User: The target is a DUF3293 domain-containing protein from Burkholderiales.

Target sequence: MTAIDPALLKAYRASEYRVQAQPPFILRVGHASVPLASLHAQYGVVCSAYITACNPFGRQVDAALNVLHQRQLAAELNARGAVFFPGVGIDPSGSWLGEPSFLVLGLDEDQARTLGNQHEQNAVLCCDEKAVPRLVFLR

Starting nanobody, numbered sequentially along the chain: QVQLVESGGGLVQAGDSLRLSCAASGRTSIIQALGWFRQAPGKERERVASILSLGSWTDYADSVKGRFTISRDNAKRTLYLQMNTLKPEDTAVYYCAAQDKPPNIYWGQGTQVTVSS

Computed backbone of the complex, before any changes:
Amino acid sequence: MTAIDPALLKAYRASEYRVQAQPPFILRVGHASVPLASLHAQYGVVCSAYITACNPFGRQVDAALNVLHQRQLAAELNARGAVFFPGVGIDPSGSWLGEPSFLVLGLDEDQARTLGNQHEQNAVLCCDEKAVPRLVFLR
Amino acid sequence: QVQLVESGGGLVQAGDSLRLSCAASGRTSIIQALGWFRQAPGKERERVASILSLGSWTDYADSVKGRFTISRDNAKRTLYLQMNTLKPEDTAVYYCAAQDKPPNIYWGQGTQVTVSS
């Protein structure tokens, strides 16, 4: 049984997963991304994931604590030698006005699930070799 | 837990500028992001601009890019929208919004902006 509110599920699917690359681009669930495919090729990877450490378990926390959560995630990615880019998730309907995230190159679905669970997230976005993002629910 | 009050709306002519303010009170330390939305008569509410409460990220709807600027003053707990080169199409009720965690959004009461030709 999922713990995810149907309205939140709809918001995840409708969201824009923005990536602060050069040039910046947007990932959308179920839509192949030419810029992402180019990044995969440039870095010699076949997969990626879009992950946040903000609001563990969907809890209300001070904004400064979420900055620390994101710093901790970045430190873990650096320790793995991962290439990652800053991002911000937005729901145009208003559910996310802006949620800091990272696009992590070379992170497969099993690794993304593990990292998302360690940071107590409801879902992560996984992108395959065709650069098509899909939602992966952790709860 | 968070209350928002907009001000600065009014009637202006096309080409004019207007600055909206939004005063936040209550437990503002939980605010992660803020934004401005607008709703014209007979239309759905649409996002105009967003800003993170900490950091430098902002985003704008295409219809307002280059004309509107979102900003904040955390010491004053205030969000701003500078609206330049106003058009009749910008006529709407403008709402301040704040997010603590998805999907929780706090809304202001709205302030009317009317742009006459």
């Amino acid at each position: 049984m999922t713990a995810i509110d149907p309205a939140l599920l709809k918001a995840y699917r409708a969201s824009e997963y923005r990536v602060q690359a050069q040039p910046p681009f947007i990932l959308r669930v179920g839509h192949a991304s030419v810029p992402l495919a180019s990044l995969h090729a440039q870095y010699g990877v076949v997969c990626s994931a879009y992950i946040t450490a903000c609001n563990p378990f969907g809890r209300q926390v001070d904004a400064a604590l979420n900055v620390l959560h994101q710093r901790q995630l970045a430190a873990e990615l650096n320790a793995r030698g991962a290439v990652f880019f800053p991002g911000v998730g937005i729901d145009p309907s208003g559910s996310w006005l802006g949620e800091p995230s990272f696009l992590v190159l070379g992170l497969d679905e099993d690794q993304a699930r593990t990292l998302g669970n360690q940071h107590e997230q409801n879902a992560v976005l996984c992108c395959d070799e065709k650069a098509v993002p899909r939602l992966v629910f952790l709860r | 837990q968070v209350q928002l009050v907009e001000s600065g709306g009014g009637l202006v002519q096309a080409g004019d500028s207007l600055r909206l303010s939004c005063a936040a009170s209550g437990r503002t330390s939980i605010i992660q992001a803020l934004g401005w939305f607008r709703q014209a008569p007979g239309k759905e509410r649409e996002r105009v601009a967003s800003i993170l409460s900490l950091g430098s990220w902002t985003d704008y709807a295409d219809s307002v890019k280059g004309r509107f600027t979102i900003s904040r003053d955390n010491a004053k707990r205030t969000l701003y929208l500078q609206m330049n080169t106003l058009k009749p199409e910008d006529t709407a009720v403008y709402y301040c919004a704040a997010q603590d965690k998805p999907p929780n959004i706090y809304w202001g009461q709205g302030t009317q902006v009317t742009v006459s030709s």

The structures and binding outcomes discussed here all come from prediction, and none has been measured.

What does Y106F do? In the binder's CDR3, Y106 only grazes the target's Q60.

Advisor: The mutant is predicted to bind about as well as the starting design, which remains the template. F106 makes no consistent contact with the target, so the missing hydroxyl probably contributes little.

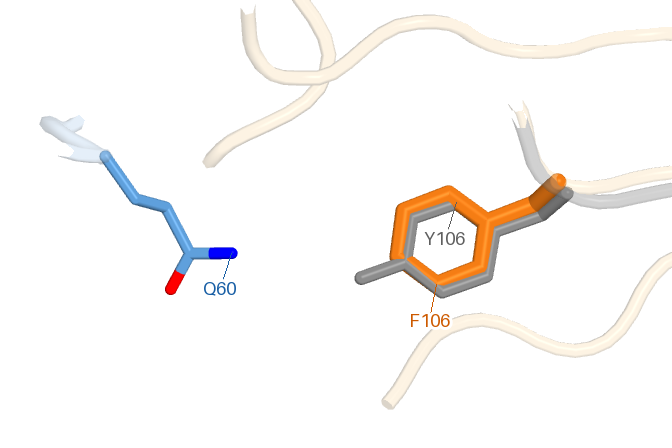
Y106F beside target Q60, with the old side chain in gray, the new one in orange and the target in blue. Only one of the repeated predictions is pictured each time, with dashes for its possible hydrogen bonds; the discussion ignores those that don't recur across predictions.

User: What about S50A in CDR2? The serine hydrogen-bonds to the backbone of the target's L97.

Advisor: This one is predicted to bind better, and it becomes the template. A50 only brushes L97, but the binder's framework residue R47 now hydrogen-bonds to that backbone and no longer sits close to the target's like-charged R18. The binder's L52 loses contact with target G98. Removing the hydroxyl may free a backbone partner for R47, letting it trade a repulsion for a bond.

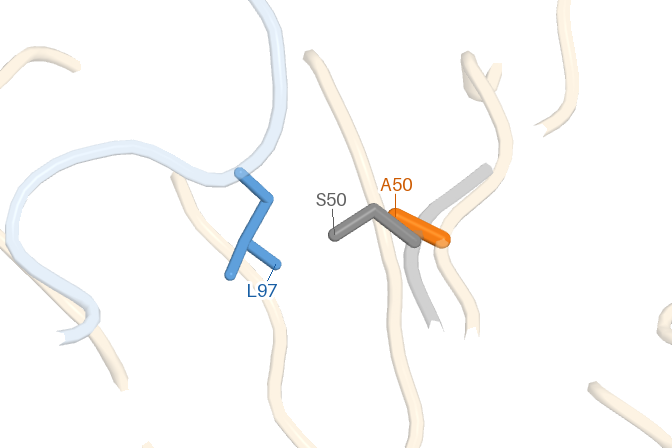
S50A beside target L97.

User: In CDR3, P102 rests against the target's W96. How does P102T fare?

Advisor: It is predicted to bind far worse, and no reliable bound arrangement emerges. Proline both restrains the loop and offers a nonpolar ring to the tryptophan, and threonine plausibly replaces neither role.

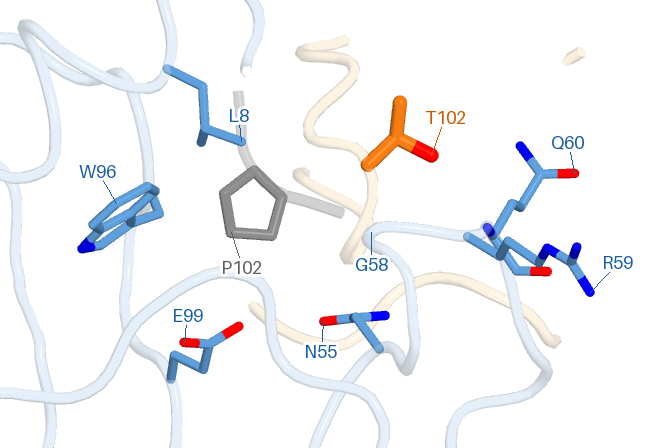
P102T laid onto the template's pose, near target residues including N55, Q60 and W96.

User: And L52R, where the CDR2 leucine lies against the target's P100?

Advisor: The prediction is much worse binding, with the binder's placement left uncertain. Leucine suits the nonpolar ring of P100, whereas arginine probably brings too much length and a charge that is costly to bury. L52 stays.

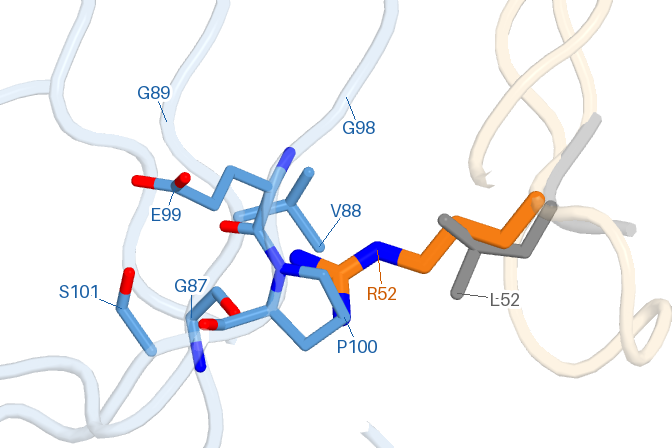
L52R laid onto the template's pose, near target residues including V88, G98 and P100.

User: A33 in CDR1 sits against the target's L97. What happens with A33G?

Advisor: The mutant is predicted to bind worse. G33 hardly reaches L97, and neighboring contacts shift. The binder's L54 loses target A63 and A64, and its W57 loses G98. In exchange, binder L52 meets G98, while binder Q99 and K101 hydrogen-bond to the backbones of target G98 and G58. Those gains apparently do not repay the loss of a methyl group that may help seat the loops.

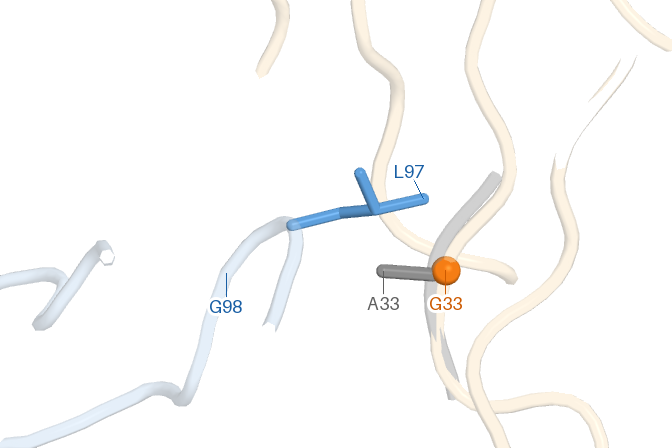
A33G beside target L97 and G98.

User: How about P102R, replacing the proline that leans on the target's W96?

Advisor: Like the threonine mutant, it is predicted to bind far worse and has no dependable docked position. Arginine can lie against aromatic rings, but it cannot constrain the backbone as proline does. A similar result from such different replacements suggests that the proline itself matters.

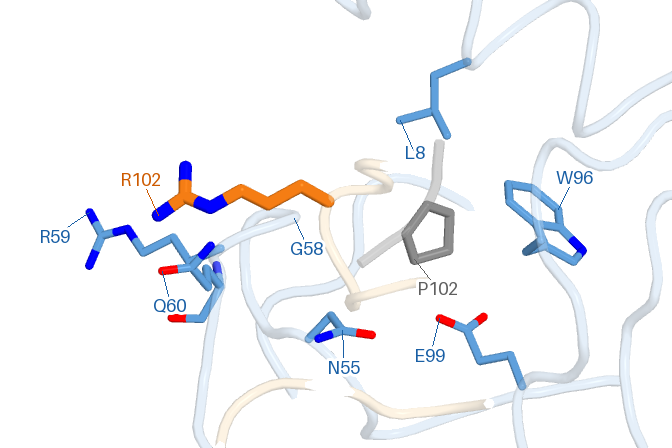
P102R laid onto the template's pose, near target residues including R59, Q60 and W96.

User: S53 in CDR2 has only a glancing contact with the target's A63. Does S53A change anything?

Advisor: Predicted binding is essentially unchanged, so the edit is not carried forward. A53 has no lasting target contact, although the binder's W57 picks up target L97. The serine's hydroxyl seems dispensable here.

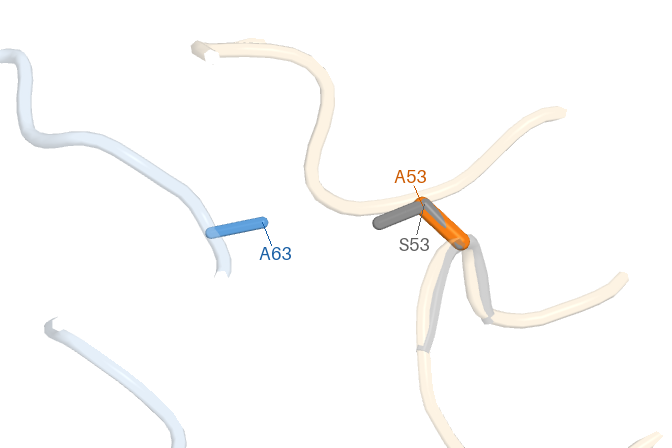
S53A beside target A63.

User: What about I31V in CDR1? The isoleucine also just skims the target's A63.

Advisor: It comes out about level with the template in predicted binding, and I31 is retained. Valine skims A63 in the same way. Both side chains are branched and nonpolar, and the carbon removed probably does little at the interface.

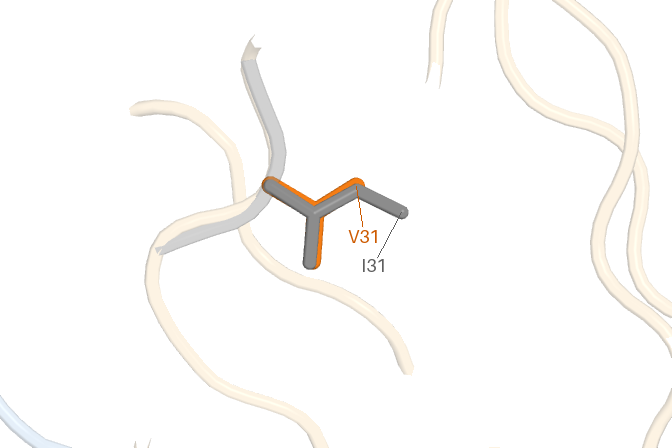
I31V, with no target residue close enough to be drawn.

User: P103 in CDR3 lightly touches the target's L8 and S95 in the template. What does P103V do?

Advisor: Binding is predicted to be better, and the template now carries both S50A and P103V. V103 nestles against A7 and L8 on a target helix and forms a backbone-to-backbone hydrogen bond with target S95. The binder's D100 also gains a backbone hydrogen bond to target N55, which binder P102 now contacts too. Unlike proline, valine has a backbone NH to donate, and its branched side chain suits the nonpolar helix surface. Both features may help the loop settle closer.

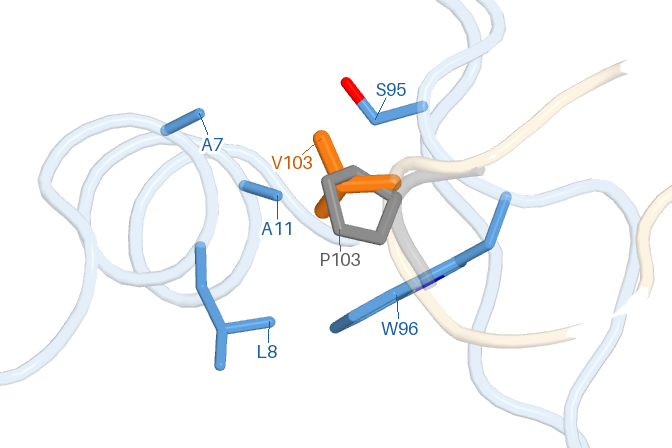
P103V among target A7, L8, A11, S95 and W96.

User: Besides that bond to N55, the binder's D100 lies against the target's Q60 and hydrogen-bonds to it. How does D100E compare?

Advisor: It is predicted to bind much worse. E100 still touches Q60, but the hydrogen bonds to Q60 and N55 are gone, as is the one from the binder's R27 to Q60. The charge is the same, so the likely cause is geometry: one extra methylene appears to put this polar network out of register.

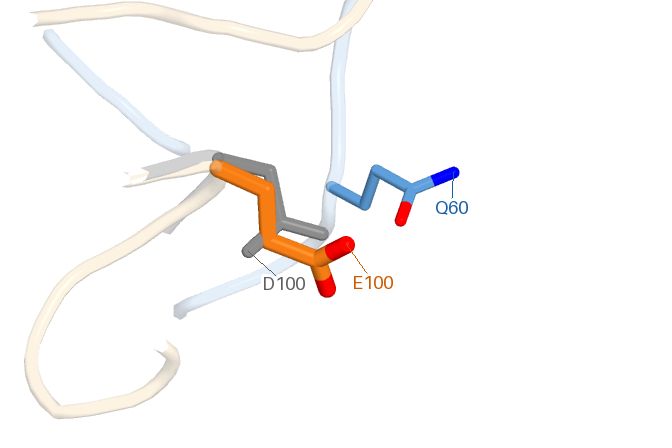
D100E beside target Q60.

User: What if the edit is L52A, shortening the leucine that meets the target's P100?

Advisor: That mutant is predicted to bind worse, though the drop is smaller than with arginine. A52 makes no stable target contact. The binder's L54 loses target A64, and its W57 gains L97 but loses I90. Together, the two mutants suggest that this position needs a medium-sized nonpolar side chain, which may also support its CDR2 neighbors.

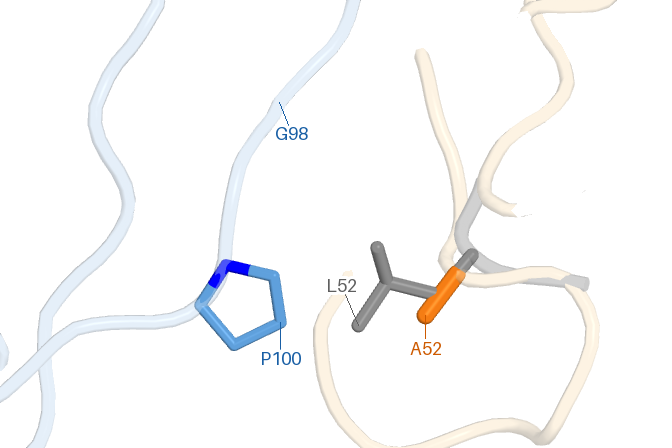
L52A beside target G98 and P100.

User: With V103 in place, the binder's P102 contacts both N55 and W96 on the target. What does P102R do in this template?

Advisor: Once again it is predicted to bind far worse, without a trustworthy model of the complex. The neighboring valine does not make arginine acceptable. The loop probably still depends on proline's shape and rigidity at 102.

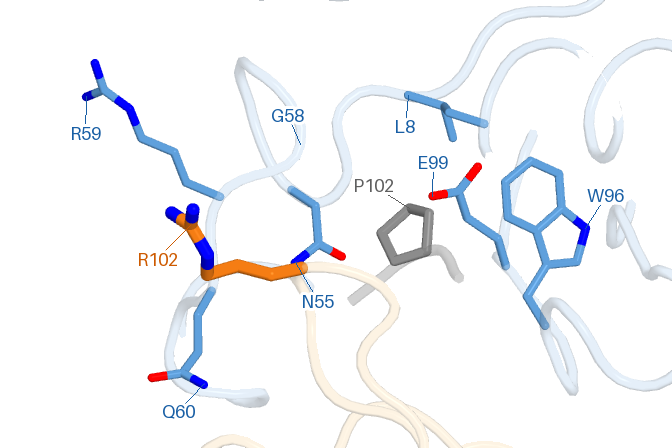
P102R laid onto the V103-containing template's pose, near target residues including N55 and W96.

User: K101 in CDR3 runs alongside the target's R59 and Q60. What about K101G?

Advisor: Predicted binding is far worse. G101 manages only a faint contact with target N55. The effects also spread: the binder's Q32 loses its hydrogen bond to the backbone of target V61 and its contact with A63, and binder R47 no longer lies against target L97. Removing the long side chain while adding flexibility may unsettle both CDR3 and the binder's overall seating.

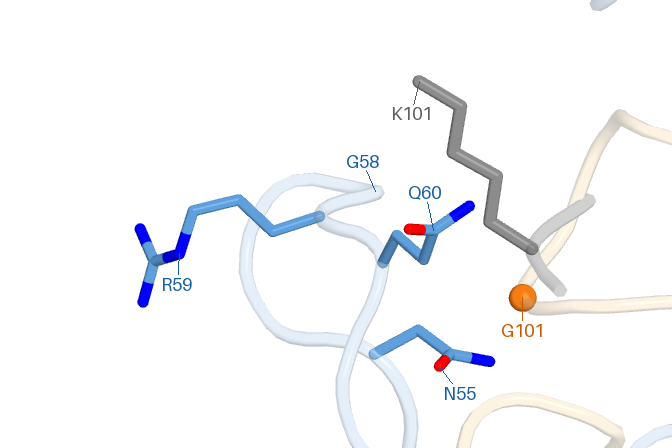
K101G near target N55, G58, R59 and Q60.

User: The CDR2 residue L54 covers the target's A63, A64 and V67. How does L54D fare?

Advisor: It is predicted to bind worse than the template. D54 keeps only a slight touch on V67. The binder's R47 and W57 stop resting on target L97 and G98, respectively, while its Q32 and L52 gain contacts with target N66 and G98. This stretch of helix offers small nonpolar side chains, so a short, charged aspartate probably covers it poorly and gives up water for little return.

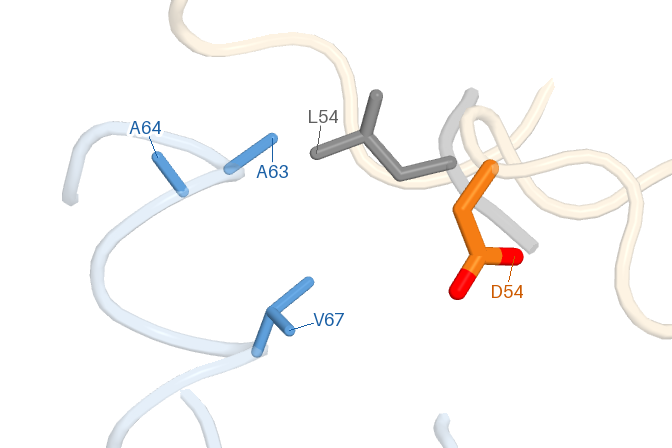
L54D beside target A63, A64 and V67.

User: And I30L in CDR1, where the isoleucine sits against the target's Q60?

Advisor: The prediction shows no real change in binding, so the template keeps I30. L30 touches both Q60 and V61 on the target, but the binder's R27 loses its hydrogen bond to Q60. The gain and loss may cancel, and either nonpolar isomer seems to fit.

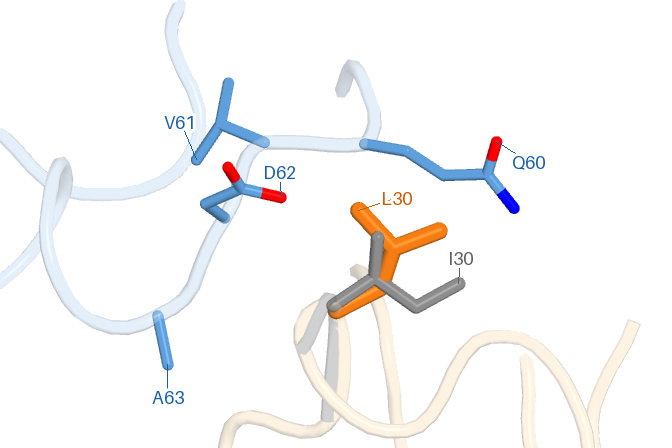
I30L near target Q60, V61, D62 and A63.

User: What does K101Q do to the lysine that lies along the target's R59 and Q60?

Advisor: As with glycine, the mutant is predicted to bind far worse. Q101 still touches Q60 and makes hydrogen bonds to the target backbone at G58 and Q60, but it does not keep the R59 contact. The binder's V103 also loses target A7, and its I105 loses L97. Both replacements remove lysine's reach and positive charge, and either could matter, although the lysine forms no salt bridge with the target. The contacts do not fully explain so large a drop.

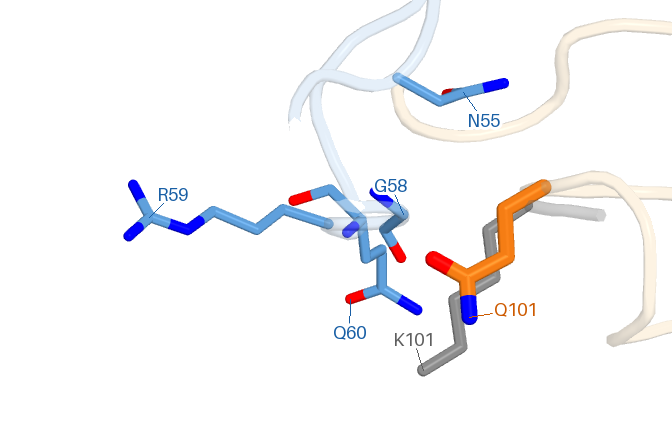
K101Q near target N55, G58, R59 and Q60.

User: Q32 in CDR1 hydrogen-bonds to the target's N66 and to the backbone of V61, and it rests on A63. What about Q32Y?

Advisor: Much worse binding is predicted, and the binder cannot be placed with any certainty. Glutamine's slim amide can both donate and accept hydrogen bonds. A bulky, rigid tyrosine probably crowds the site and cannot reproduce those two bonds.

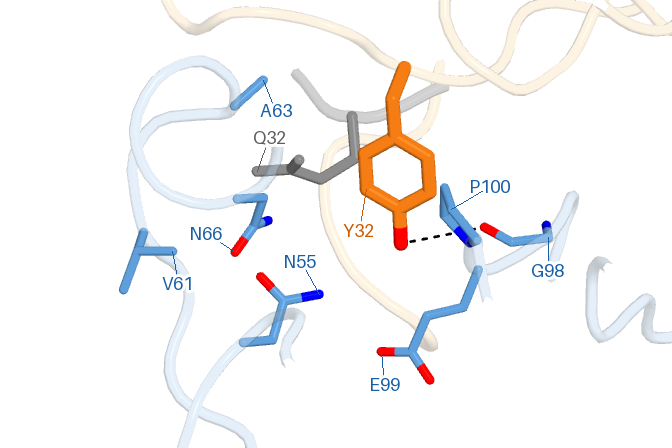
Q32Y near target residues including V61, A63 and N66.

User: Which design is best overall?

Advisor: The one carrying S50A and P103V. It is predicted to bind better than the starting nanobody, and its interface is modelled with confidence.

Final sequence: QVQLVESGGGLVQAGDSLRLSCAASGRTSIIQALGWFRQAPGKERERVAAILSLGSWTDYADSVKGRFTISRDNAKRTLYLQMNTLKPEDTAVYYCAAQDKPVNIYWGQGTQVTVSS

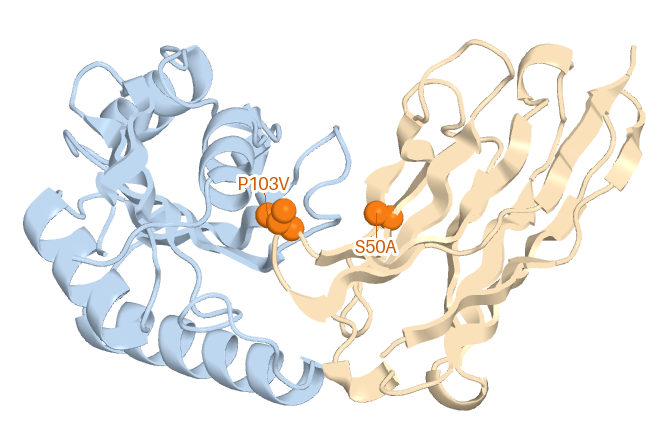
The whole final complex, with the target in pale blue, the binder in pale orange and the side chains that differ from the start as orange spheres.

User: So what does this target want from a binder?

Advisor: The predictions favor a precise polar fit around the target's Q60 to N66, flanked by nonpolar contacts. On the binder, that means a slim amide at 32, the short aspartate at 100, lysine at 101 and proline at 102 against target W96. Position 103 does better with valine, which covers target A7 and L8 while its backbone bonds to S95.

They also favor leucines at binder positions 52 and 54, facing target P100 and the A63 to V67 helix. Near target L97, alanine suits binder positions 33 and 50, the latter apparently letting R47 reach the target backbone. The binder's F37, W57, Q99 and I105 add to the modelled interface, and its D59 forms a salt bridge with target R18, but no mutant tests these.

Conservative edits at binder positions 30, 31, 53 and 106 make little predicted difference. The things to avoid are charge at 52 or 54, a smaller residue at 33 or 52, an aromatic ring at 32, a longer acid at 100, and giving up K101 or P102.